# Fitting a nanobody to the twinfilin ADF-H domain

A proline sits among leucines on a helical stretch of our target, the ADF-H domain of Drosophila melanogaster twinfilin. Together they form a nonpolar patch, with charged residues and a strand close by.

The target sequence: EQLAKVFGKAKNGKFRVIKVSIENEQLSCGATAETKKDWERDYDKLIGPLLEKDVPCYILYRLDAKIPLGYSWLLISWTPDTASIRQKMVYASTKATLKTEFGSAYITEELHATTLDECTLEGYR

The starting nanobody: QLQLVESGGGLVQAGGSMRLSCAASRNVRDYVMGWHRQAPGKQRELVAKILDDTTIYADSVKGRFTISRDNTKNTVYLQMNSLKVEDTAVYYCAATPRYSLDKYWGQGTQVTVSS

In silico complex, binder last:
């Protein structure tokens, strides 16, 4: 599905989380999951399971805090040390584009993570 | 140590349904269980994952596939509906300890969708 449509559905409450990858130098939706509980209870059930050991990705995760546009979102940049240098550079340089396409005003929290421990709820806090 | 055995694959006509099973050799309650697939000439890709009762789906299969588990049988299922030729692949079961990214893999089961 086109990424812009996925972003629209997410902002309307359909998704708790979106995994975004770079495929053929373009941003692409890899996976989604819907809300089950509040953001704290959903967190460890979704974030870690979305990660791959050697493969960077972005995670857009909906927090339950209200902002004028709707809900606030967390952007996680997963860039494991074991990923190739090319992938690390591509994901580092593409983050600004992702923020613009999703809407920078929606992203109120950011996390850059290289280890799984940083991506747990405890590690986020 | 942990062994995963897939079953249920075969030939199915487009638009049809098929259910895959993955039997684990021991208790996998605390594992992230999942399905991946690899089509000819492509890299292995995520299909679905489940942890407890929380599910995650690849965008390409959402609404058509359902992952579920039965912890009393140490078994994970993938129900595949509205199958397309593009779903033709070897489907692999994967298990990942809850706080790890290292996976155990099954040997795979072939799914072939004919038009």
């Amino acid at each position: 599905e086109q990424l812009a449509k996925v972003f629209g559905k997410a902002k309307n409450g359909k998704f708790r989380v979106i995994k975004v990858s770079i495929e053929n130098e373009q941003l692409s939706c890899g996976a989604t999951a819907e809300t089950k509980k509040d953001w704290e209870r959903d967190y460890d059930k979704l974030i870690g399971p979305l990660l791959e050991k050697d493969v960077p990705c972005y995670i857009l995760y909906r927090l339950d805090a209200k902002i004028p546009l709707g809900y606030s979102w967390l952007l996680i940049s997963w860039t494991p040390d074991t990923a190739s240098i090319r992938q690390k550079m591509v994901y580092a340089s593409t983050k600004a584009t992702l923020k613009t396409e999703f809407g920078s005003a929606y992203i109120t929290e950011e996390l850059h993570a290289t280890t799984l421990d940083e991506c747990t709820l405890e590690g986020y806090r | 140590q942990l062994q995963l055995v897939e079953s249920g694959g075969g030939l199915v006509q487009a638009g049809g349904s098929m259910r895959l099973s993955c039997a684990a050799s021991r208790n996998v309650r605390d594992y992230v269980m999942g399905w991946h697939r690899q089509a000819p000439g492509k890299q292995r890709e995520l299909v679905a994952k489940i942890l407890d009762d929380t599910t995650i789906y690849a965008d390409s299969v959402k609404g058509r596939f359902t992952i579920s588990r039965d912890n009393t049988k140490n078994t994970v299922y993938l129900q595949m509906n509205s199958l397309k030729v593009e779903d033709t692949a070897v489907y692999y079961c994967a298990a990942t300890p809850r706080y790890s990214l290292d996976k155990y893999w099954g040997q795979g089961t072939q799914v072939t969708v004919s038009s």

Numbering runs sequentially along each chain and follows no antibody scheme. At the start, the binder's CDR2 covers that proline, Pro49, while its framework meets target Cys29 and Gly30 and its CDR3 reaches target Lys53 and Trp78. Each mutant is built from and compared with the best design so far, called the reference. All structures and outcomes here are computed predictions, untested by experiment.

## CDR2 and CDR3 around the helix

What happens when we swap binder threonine 54 to glycine? Predicted affinity falls sharply. In CDR2, Thr54 rests against target Lys45 and Leu46, whereas glycine makes no lasting contact. Binder Asp52 also loses its salt bridge to Lys45, so the missing side chain and added flexibility probably loosen the loop.

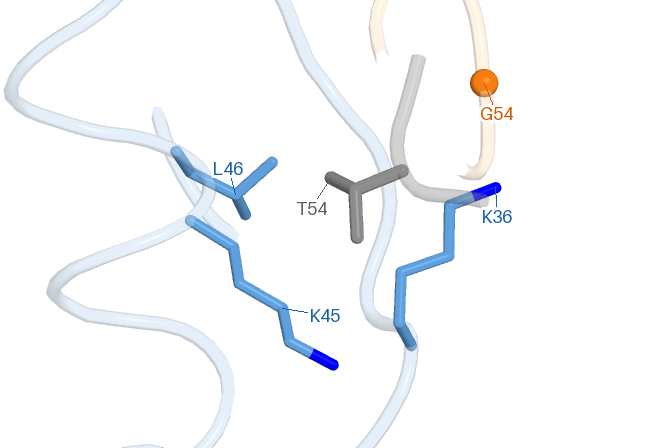
Threonine 54 to glycine near target Lys36, Lys45 and Leu46, with the old side chain gray, the new residue orange and target residues blue. Dashes in these pictures mark polar contacts in a single prediction; some don't hold up in repeat predictions, and the text doesn't count them.

How about threonine 54 to tryptophan, with leucine 101 to glutamine in CDR3? The modelled interaction gets much weaker. Tryptophan reaches more of the target and hydrogen bonds to its Asp42, but binder Asp53 loses its bonds to target Lys36. Glutamine keeps leucine's contacts with target Lys53 and Leu116 while giving up Leu51 and Trp78. A polar group may suit that greasy surface poorly, though either swap could be responsible.

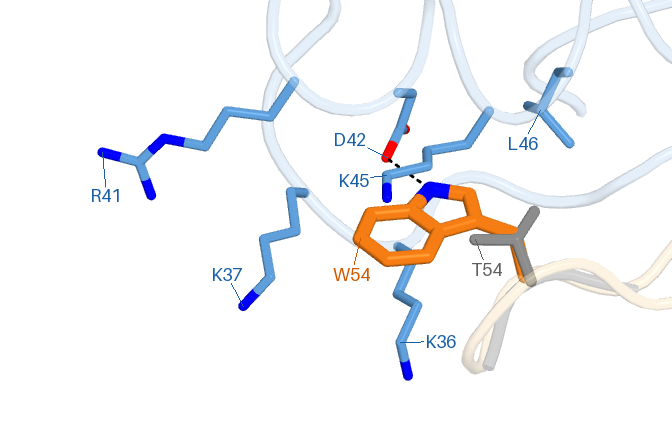
Threonine 54 to tryptophan beside target Lys36, Asp42, Lys45 and Leu46.

What does lysine 103 to tyrosine do in CDR3? Predicted affinity hardly moves, and the reference stays. The lysine's salt bridge to target Glu52 gives way to a glancing contact with Leu51, suggesting that this charge pair contributes little overall.

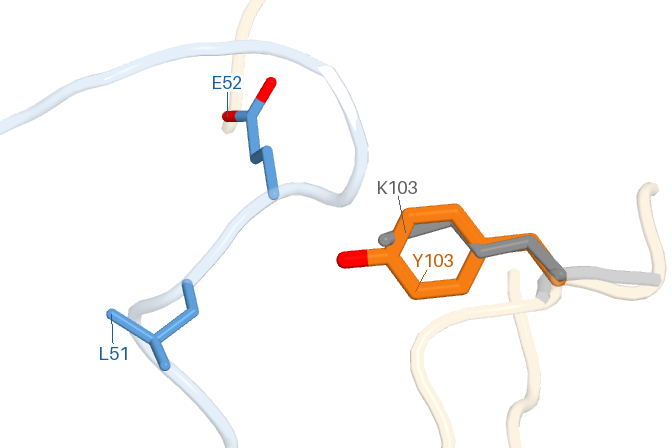
Lysine 103 to tyrosine with target Leu51 and Glu52.

## CDR2 between strand and helix

How does alanine 58 to serine fare? The modelled interaction is essentially unchanged, so alanine stays. Both small side chains only graze target Gly30 and Ala31, and the added hydroxyl finds no partner on that strand.

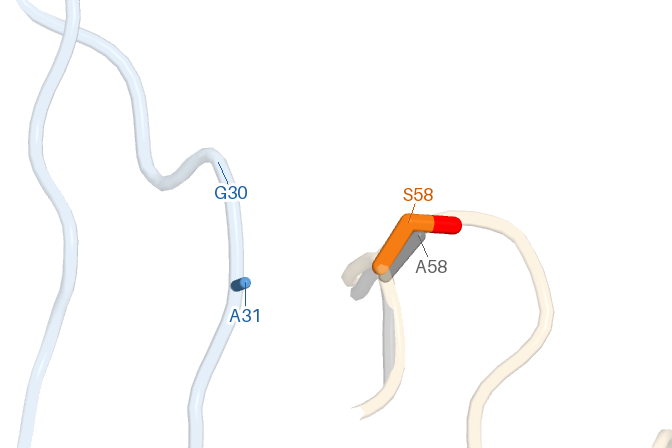
Alanine 58 to serine next to target Gly30 and Ala31.

What if we pair lysine 49 to valine with alanine 58 to valine? Predicted affinity falls. Binder Lys49 hydrogen bonds to the backbone of target Pro49 and pairs with Glu52, and valine can do neither. Val58 settles against target Gly30, but binder Ile56 loses touch with Pro49. The losses around the proline plausibly outweigh the gains, although the two swaps cannot be separated.

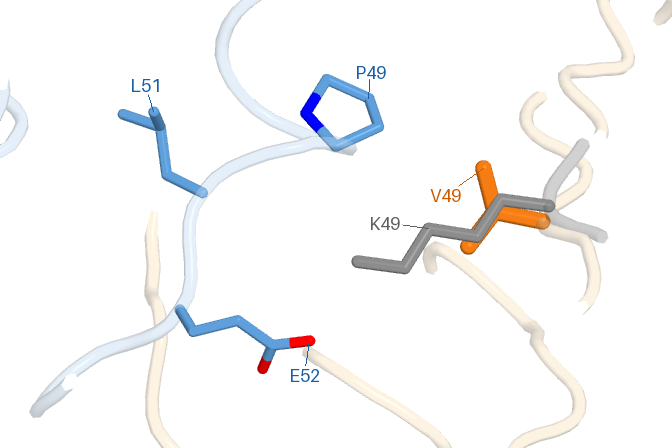
Lysine 49 to valine near target Pro49, Leu51 and Glu52.

What comes of threonine 54 to tryptophan with isoleucine 56 to glutamine? The result is a far weaker modelled interaction. Binder Ile56 covers target Leu46, Pro49 and Leu50, a natural match for a hydrocarbon side chain. In the mutant the nanobody shifts, Trp54 takes over that patch, and Gln56 lies against target Ala31. The backbone hydrogen bond between binder Tyr57 and target Thr32 disappears, so covering the patch may not be enough if the loop moves out of line.

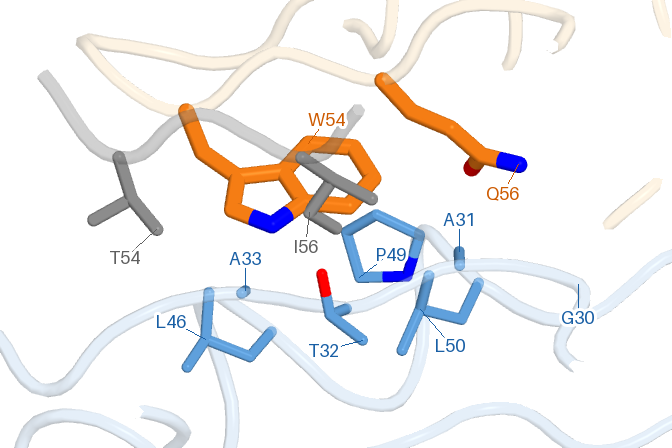
Isoleucine 56 to glutamine and threonine 54 to tryptophan among target Ala31, Thr32, Leu46, Pro49 and Leu50.

Where does valine 32 to tyrosine in CDR1, together with tyrosine 57 to valine, take us? Predicted affinity drops steeply. Binder Tyr32 touches target Pro49 as the valine did, but Val57 only brushes the strand and lacks the backbone bond to target Thr32. Salt bridges to target Lys45 and Glu52 go too. Valine has the same backbone groups as tyrosine, so one swap or both probably displace the loop.

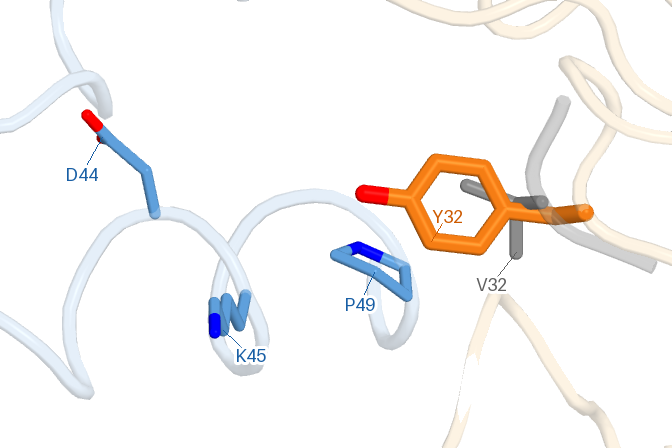
Valine 32 to tyrosine beside target Asp44, Lys45 and Pro49.

What about two aromatic rings, threonine 54 to tyrosine and isoleucine 56 to tyrosine? The modelled interaction weakens. Tyr54 adds a hydrogen bond to target Asp42, and Tyr56 keeps the nonpolar patch while bonding to the backbone of target Lys45. Yet binder Tyr57 again loses its bond to target Thr32. The extra bulk seems to win local contacts at the expense of the strand pairing.

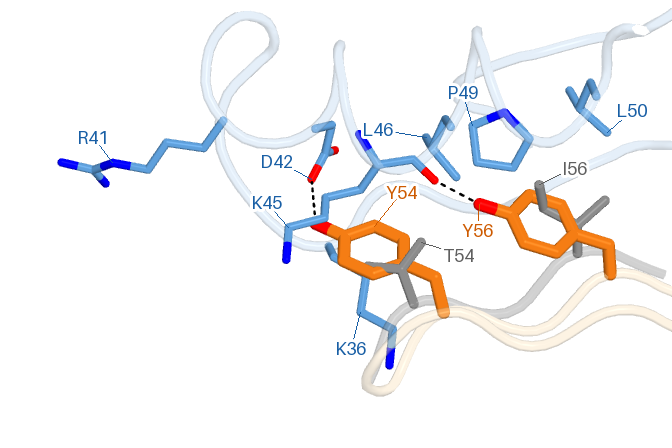
Isoleucine 56 to tyrosine and threonine 54 to tyrosine with target Asp42, Lys45, Leu46 and Pro49.

## CDR3 near target Lys45

What is the effect of arginine 98 to glutamine? Predicted affinity rises, and this mutant becomes the reference. Arginine holds a positive charge near target Lys45, while neutral glutamine just skims Asp44. Binder Tyr99 also gains contact with target Thr120. Relief of repulsion, the new packing, or both may account for the gain in this setting.

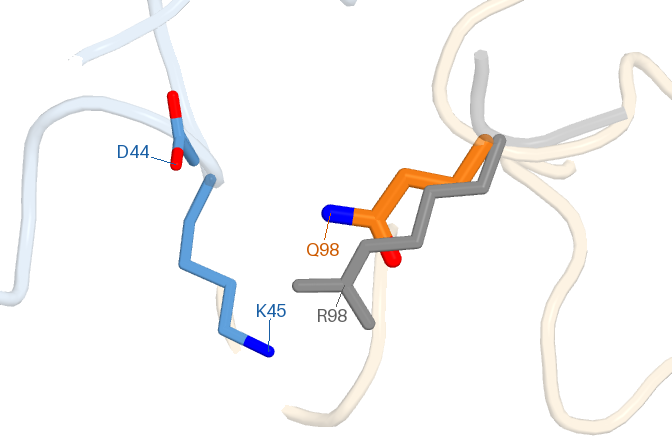
Arginine 98 to glutamine near target Asp44 and Lys45.

## The backbone at target Thr32

How does the interface take tyrosine 57 to arginine? The modelled interaction gets slightly stronger, and the swap is carried forward. Both residues make the backbone bond to target Thr32. Nearby, binder Lys62 trades its hydrogen bond to Thr32 for a salt bridge with target Glu1, a possible source of the small gain.

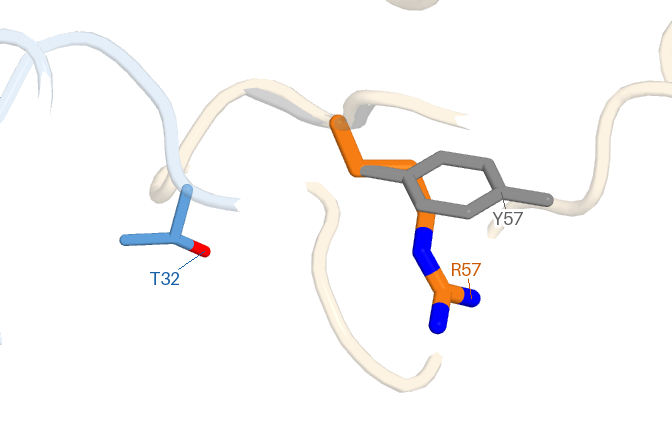
Tyrosine 57 to arginine at target Thr32.

And arginine 57 to asparagine? Predicted affinity holds level, so arginine stays. The bond to target Thr32 survives, which suggests that backbone placement matters more here than the particular side chain.

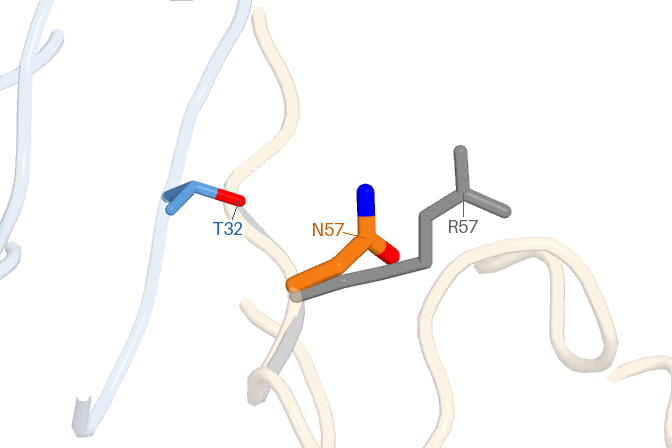
Arginine 57 to asparagine at target Thr32.

## The target's lysines and the neighbouring strand

What follows from threonine 54 to serine plus lysine 103 to aspartate? Predicted affinity edges up, and both swaps join the reference. Serine keeps contact with target Lys45 but not Leu46, and Asp103 has no steady partner in place of the salt bridge to target Glu52. Binder Lys49 and Asp53 also lose salt bridges, while they and Asp52 gain close contacts with target Pro49, Lys36 and Lys45, respectively. CDR2 may sit more snugly, but neither swap can be credited alone.

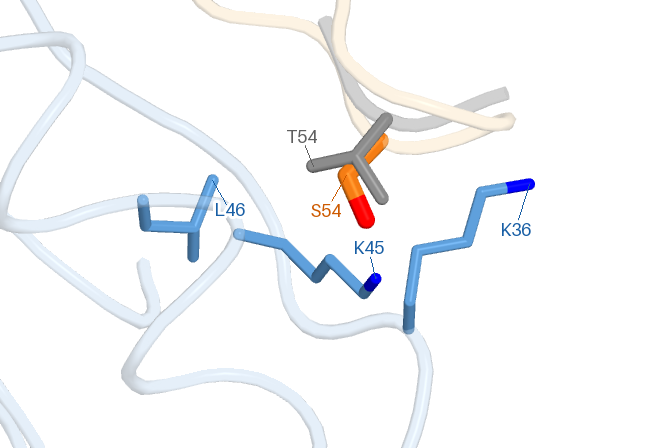
Threonine 54 to serine beside target Lys36, Lys45 and Leu46.

How do alanine 58 to threonine and glutamine 98 to glutamate work together? They weaken the modelled interaction. Both positions go from faint contacts to bonds, Thr58 with the backbone of target Gly30 and Glu98 in a salt bridge with target Lys45. However, framework Asp59 loses its own backbone bond to Gly30 and its contact with target Cys29, which may cost more than the new bonds return.

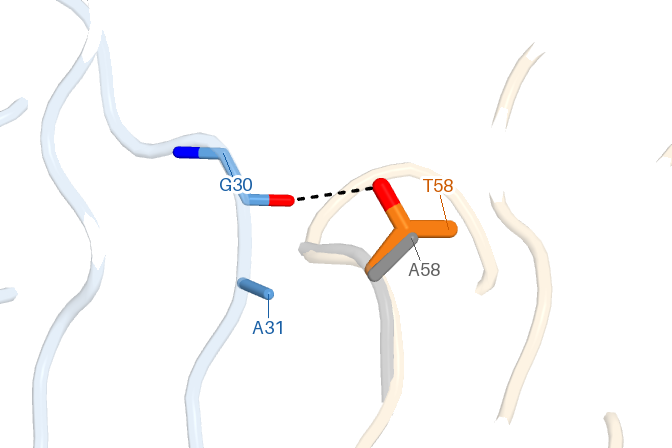
Alanine 58 to threonine next to target Gly30 and Ala31.

What if we swap aspartate 52 to tyrosine and aspartate 53 to tyrosine? Predicted affinity falls a long way. In the reference, Asp52 pairs with target Lys45 and Asp53 leans on target Lys36. The mutant cannot be placed reliably, so its contacts offer no explanation, though removing both acids beside these lysines is a plausible cause.

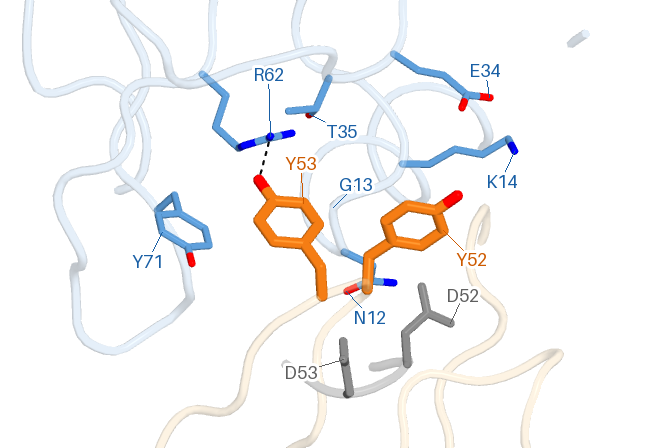
Aspartate 52 to tyrosine and aspartate 53 to tyrosine, with the old binder laid onto the new pose near target Asn12, Lys14, Glu34 and Tyr71.

What does swapping glutamine 98 to arginine do in the present reference? The modelled interaction stays about as strong, and glutamine is kept. Light contact with target Asp44 and Lys45 gives way to a like charge near Lys45 once more. The contacts do not explain why reversing a helpful swap costs so little; its effect may depend on the swaps made since.

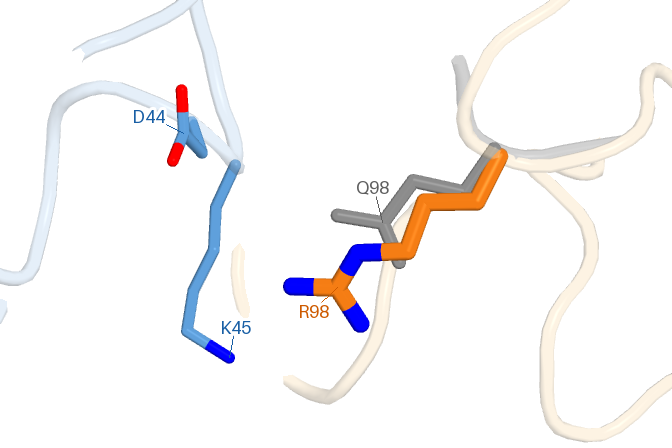
Glutamine 98 to arginine near target Asp44 and Lys45.

How does CDR2 respond to leucine 51 to arginine with aspartate 53 to tyrosine? There is a large fall in predicted affinity. Leu51 and Asp53 lie against target Lys45 and Lys36 in the reference, but no trustworthy arrangement emerges for the mutant. A more positive loop may be repelled by those lysines. Tyr53 is common to both mutants with uncertain poses, which makes it a suspect, though it is never tested alone.

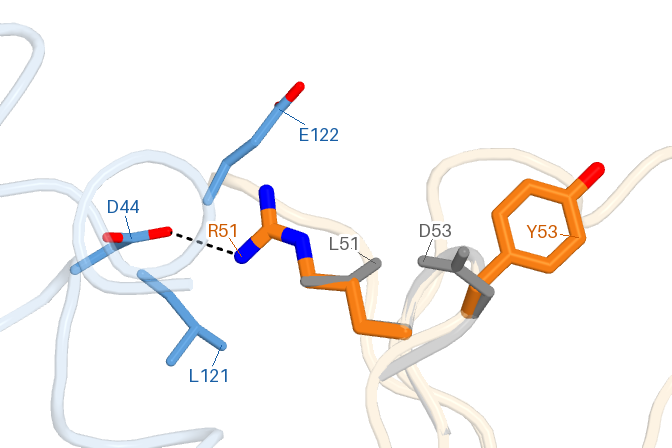
Leucine 51 to arginine and aspartate 53 to tyrosine, with the old binder overlaid on the new pose near target Asp44, Leu121 and Glu122.

What about aspartate 52 to tryptophan on its own? Predicted affinity is much the same, and the reference stands. Tryptophan makes no lasting contact, but binder Asp53 takes over the salt bridge to target Lys45. One acid can apparently cover for its neighbour.

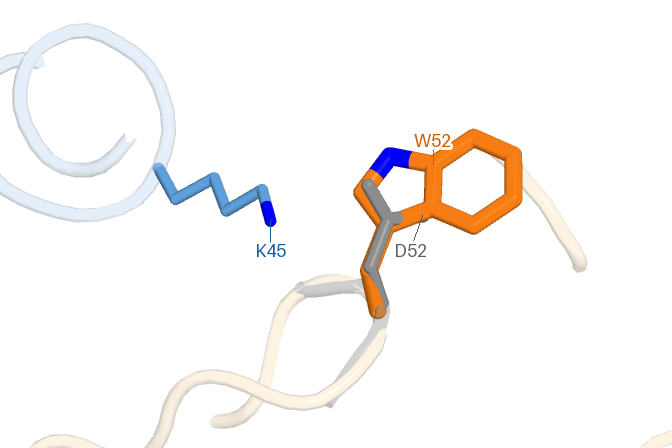
Aspartate 52 to tryptophan beside target Lys45.

What happens with serine 54 to glutamine and alanine 58 to histidine? The modelled interaction gets weaker. Gln54 keeps contact with target Lys45 and reaches Lys36 and Asp42, while His58 bonds to the backbone of target Gly30. Meanwhile binder Lys49, Asp53 and Asp59 lose packing against target Pro49, Lys36 and Cys29, respectively. Larger side chains may again be pushing their neighbours out of place.

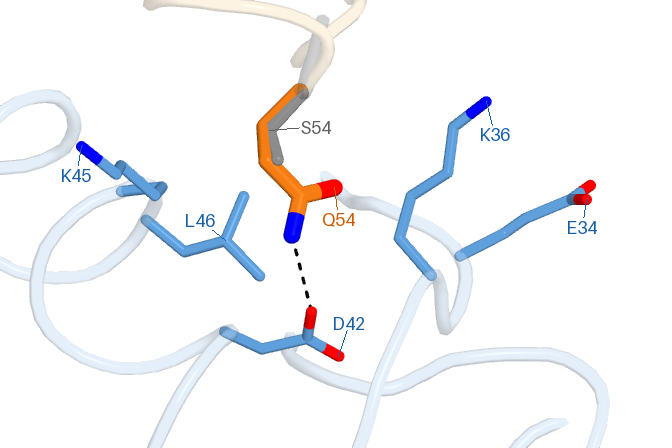
Serine 54 to glutamine among target Lys36, Asp42, Lys45 and Leu46.

## The whole interface

The best design combines threonine 54 to serine, tyrosine 57 to arginine, arginine 98 to glutamine and lysine 103 to aspartate. Its predicted affinity is far above that of the start, and its interface is modelled with confidence.

Its sequence: QLQLVESGGGLVQAGGSMRLSCAASRNVRDYVMGWHRQAPGKQRELVAKILDDSTIRADSVKGRFTISRDNTKNTVYLQMNSLKVEDTAVYYCAATPQYSLDDYWGQGTQVTVSS

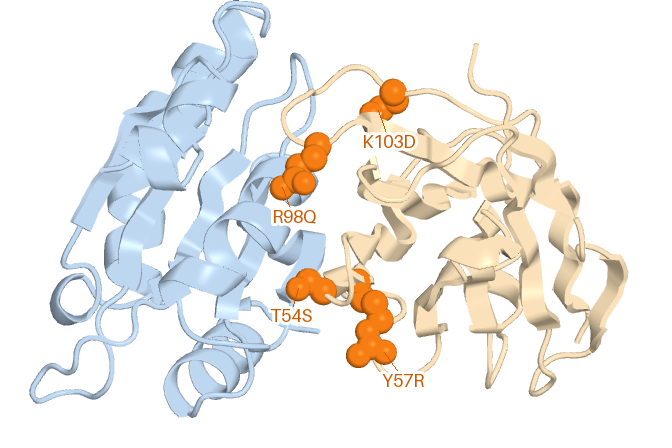
The final complex, with the target pale blue, the binder pale orange and side chains that differ from the start as orange spheres.

The predictions favor a binder that holds the nonpolar patch and the strand together. Binder Ile56 covers target Leu46, Pro49 and Leu50, helped by binder Val32 and by Lys49, whose long side chain bonds to the proline's backbone. In CDR3, nonpolar Leu101 meets target Leu51, Trp78 and Leu116, and Asp102 pairs with target Lys53. These preferences rest on contacts and paired swaps, so their individual weights are uncertain.

Along the strand, the predictions favor backbone bonds from binder position 57 to target Thr32 and from binder Asp59 to target Gly30. Arginine or asparagine serves at 57, and alanine or serine at 58. Facing the target's lysines, they favor a small hydroxyl side chain at binder position 54, an acid retained at 53 and, less firmly, a neutral residue at 98. Position 103 appears to need no salt bridge.

The swaps to avoid are glycine at 54, combinations that add bulk at 54 or 58, and those that replace Asp53 with tyrosine. On this target, a new bond tends not to raise predicted affinity when it comes with the loss of existing strand contacts.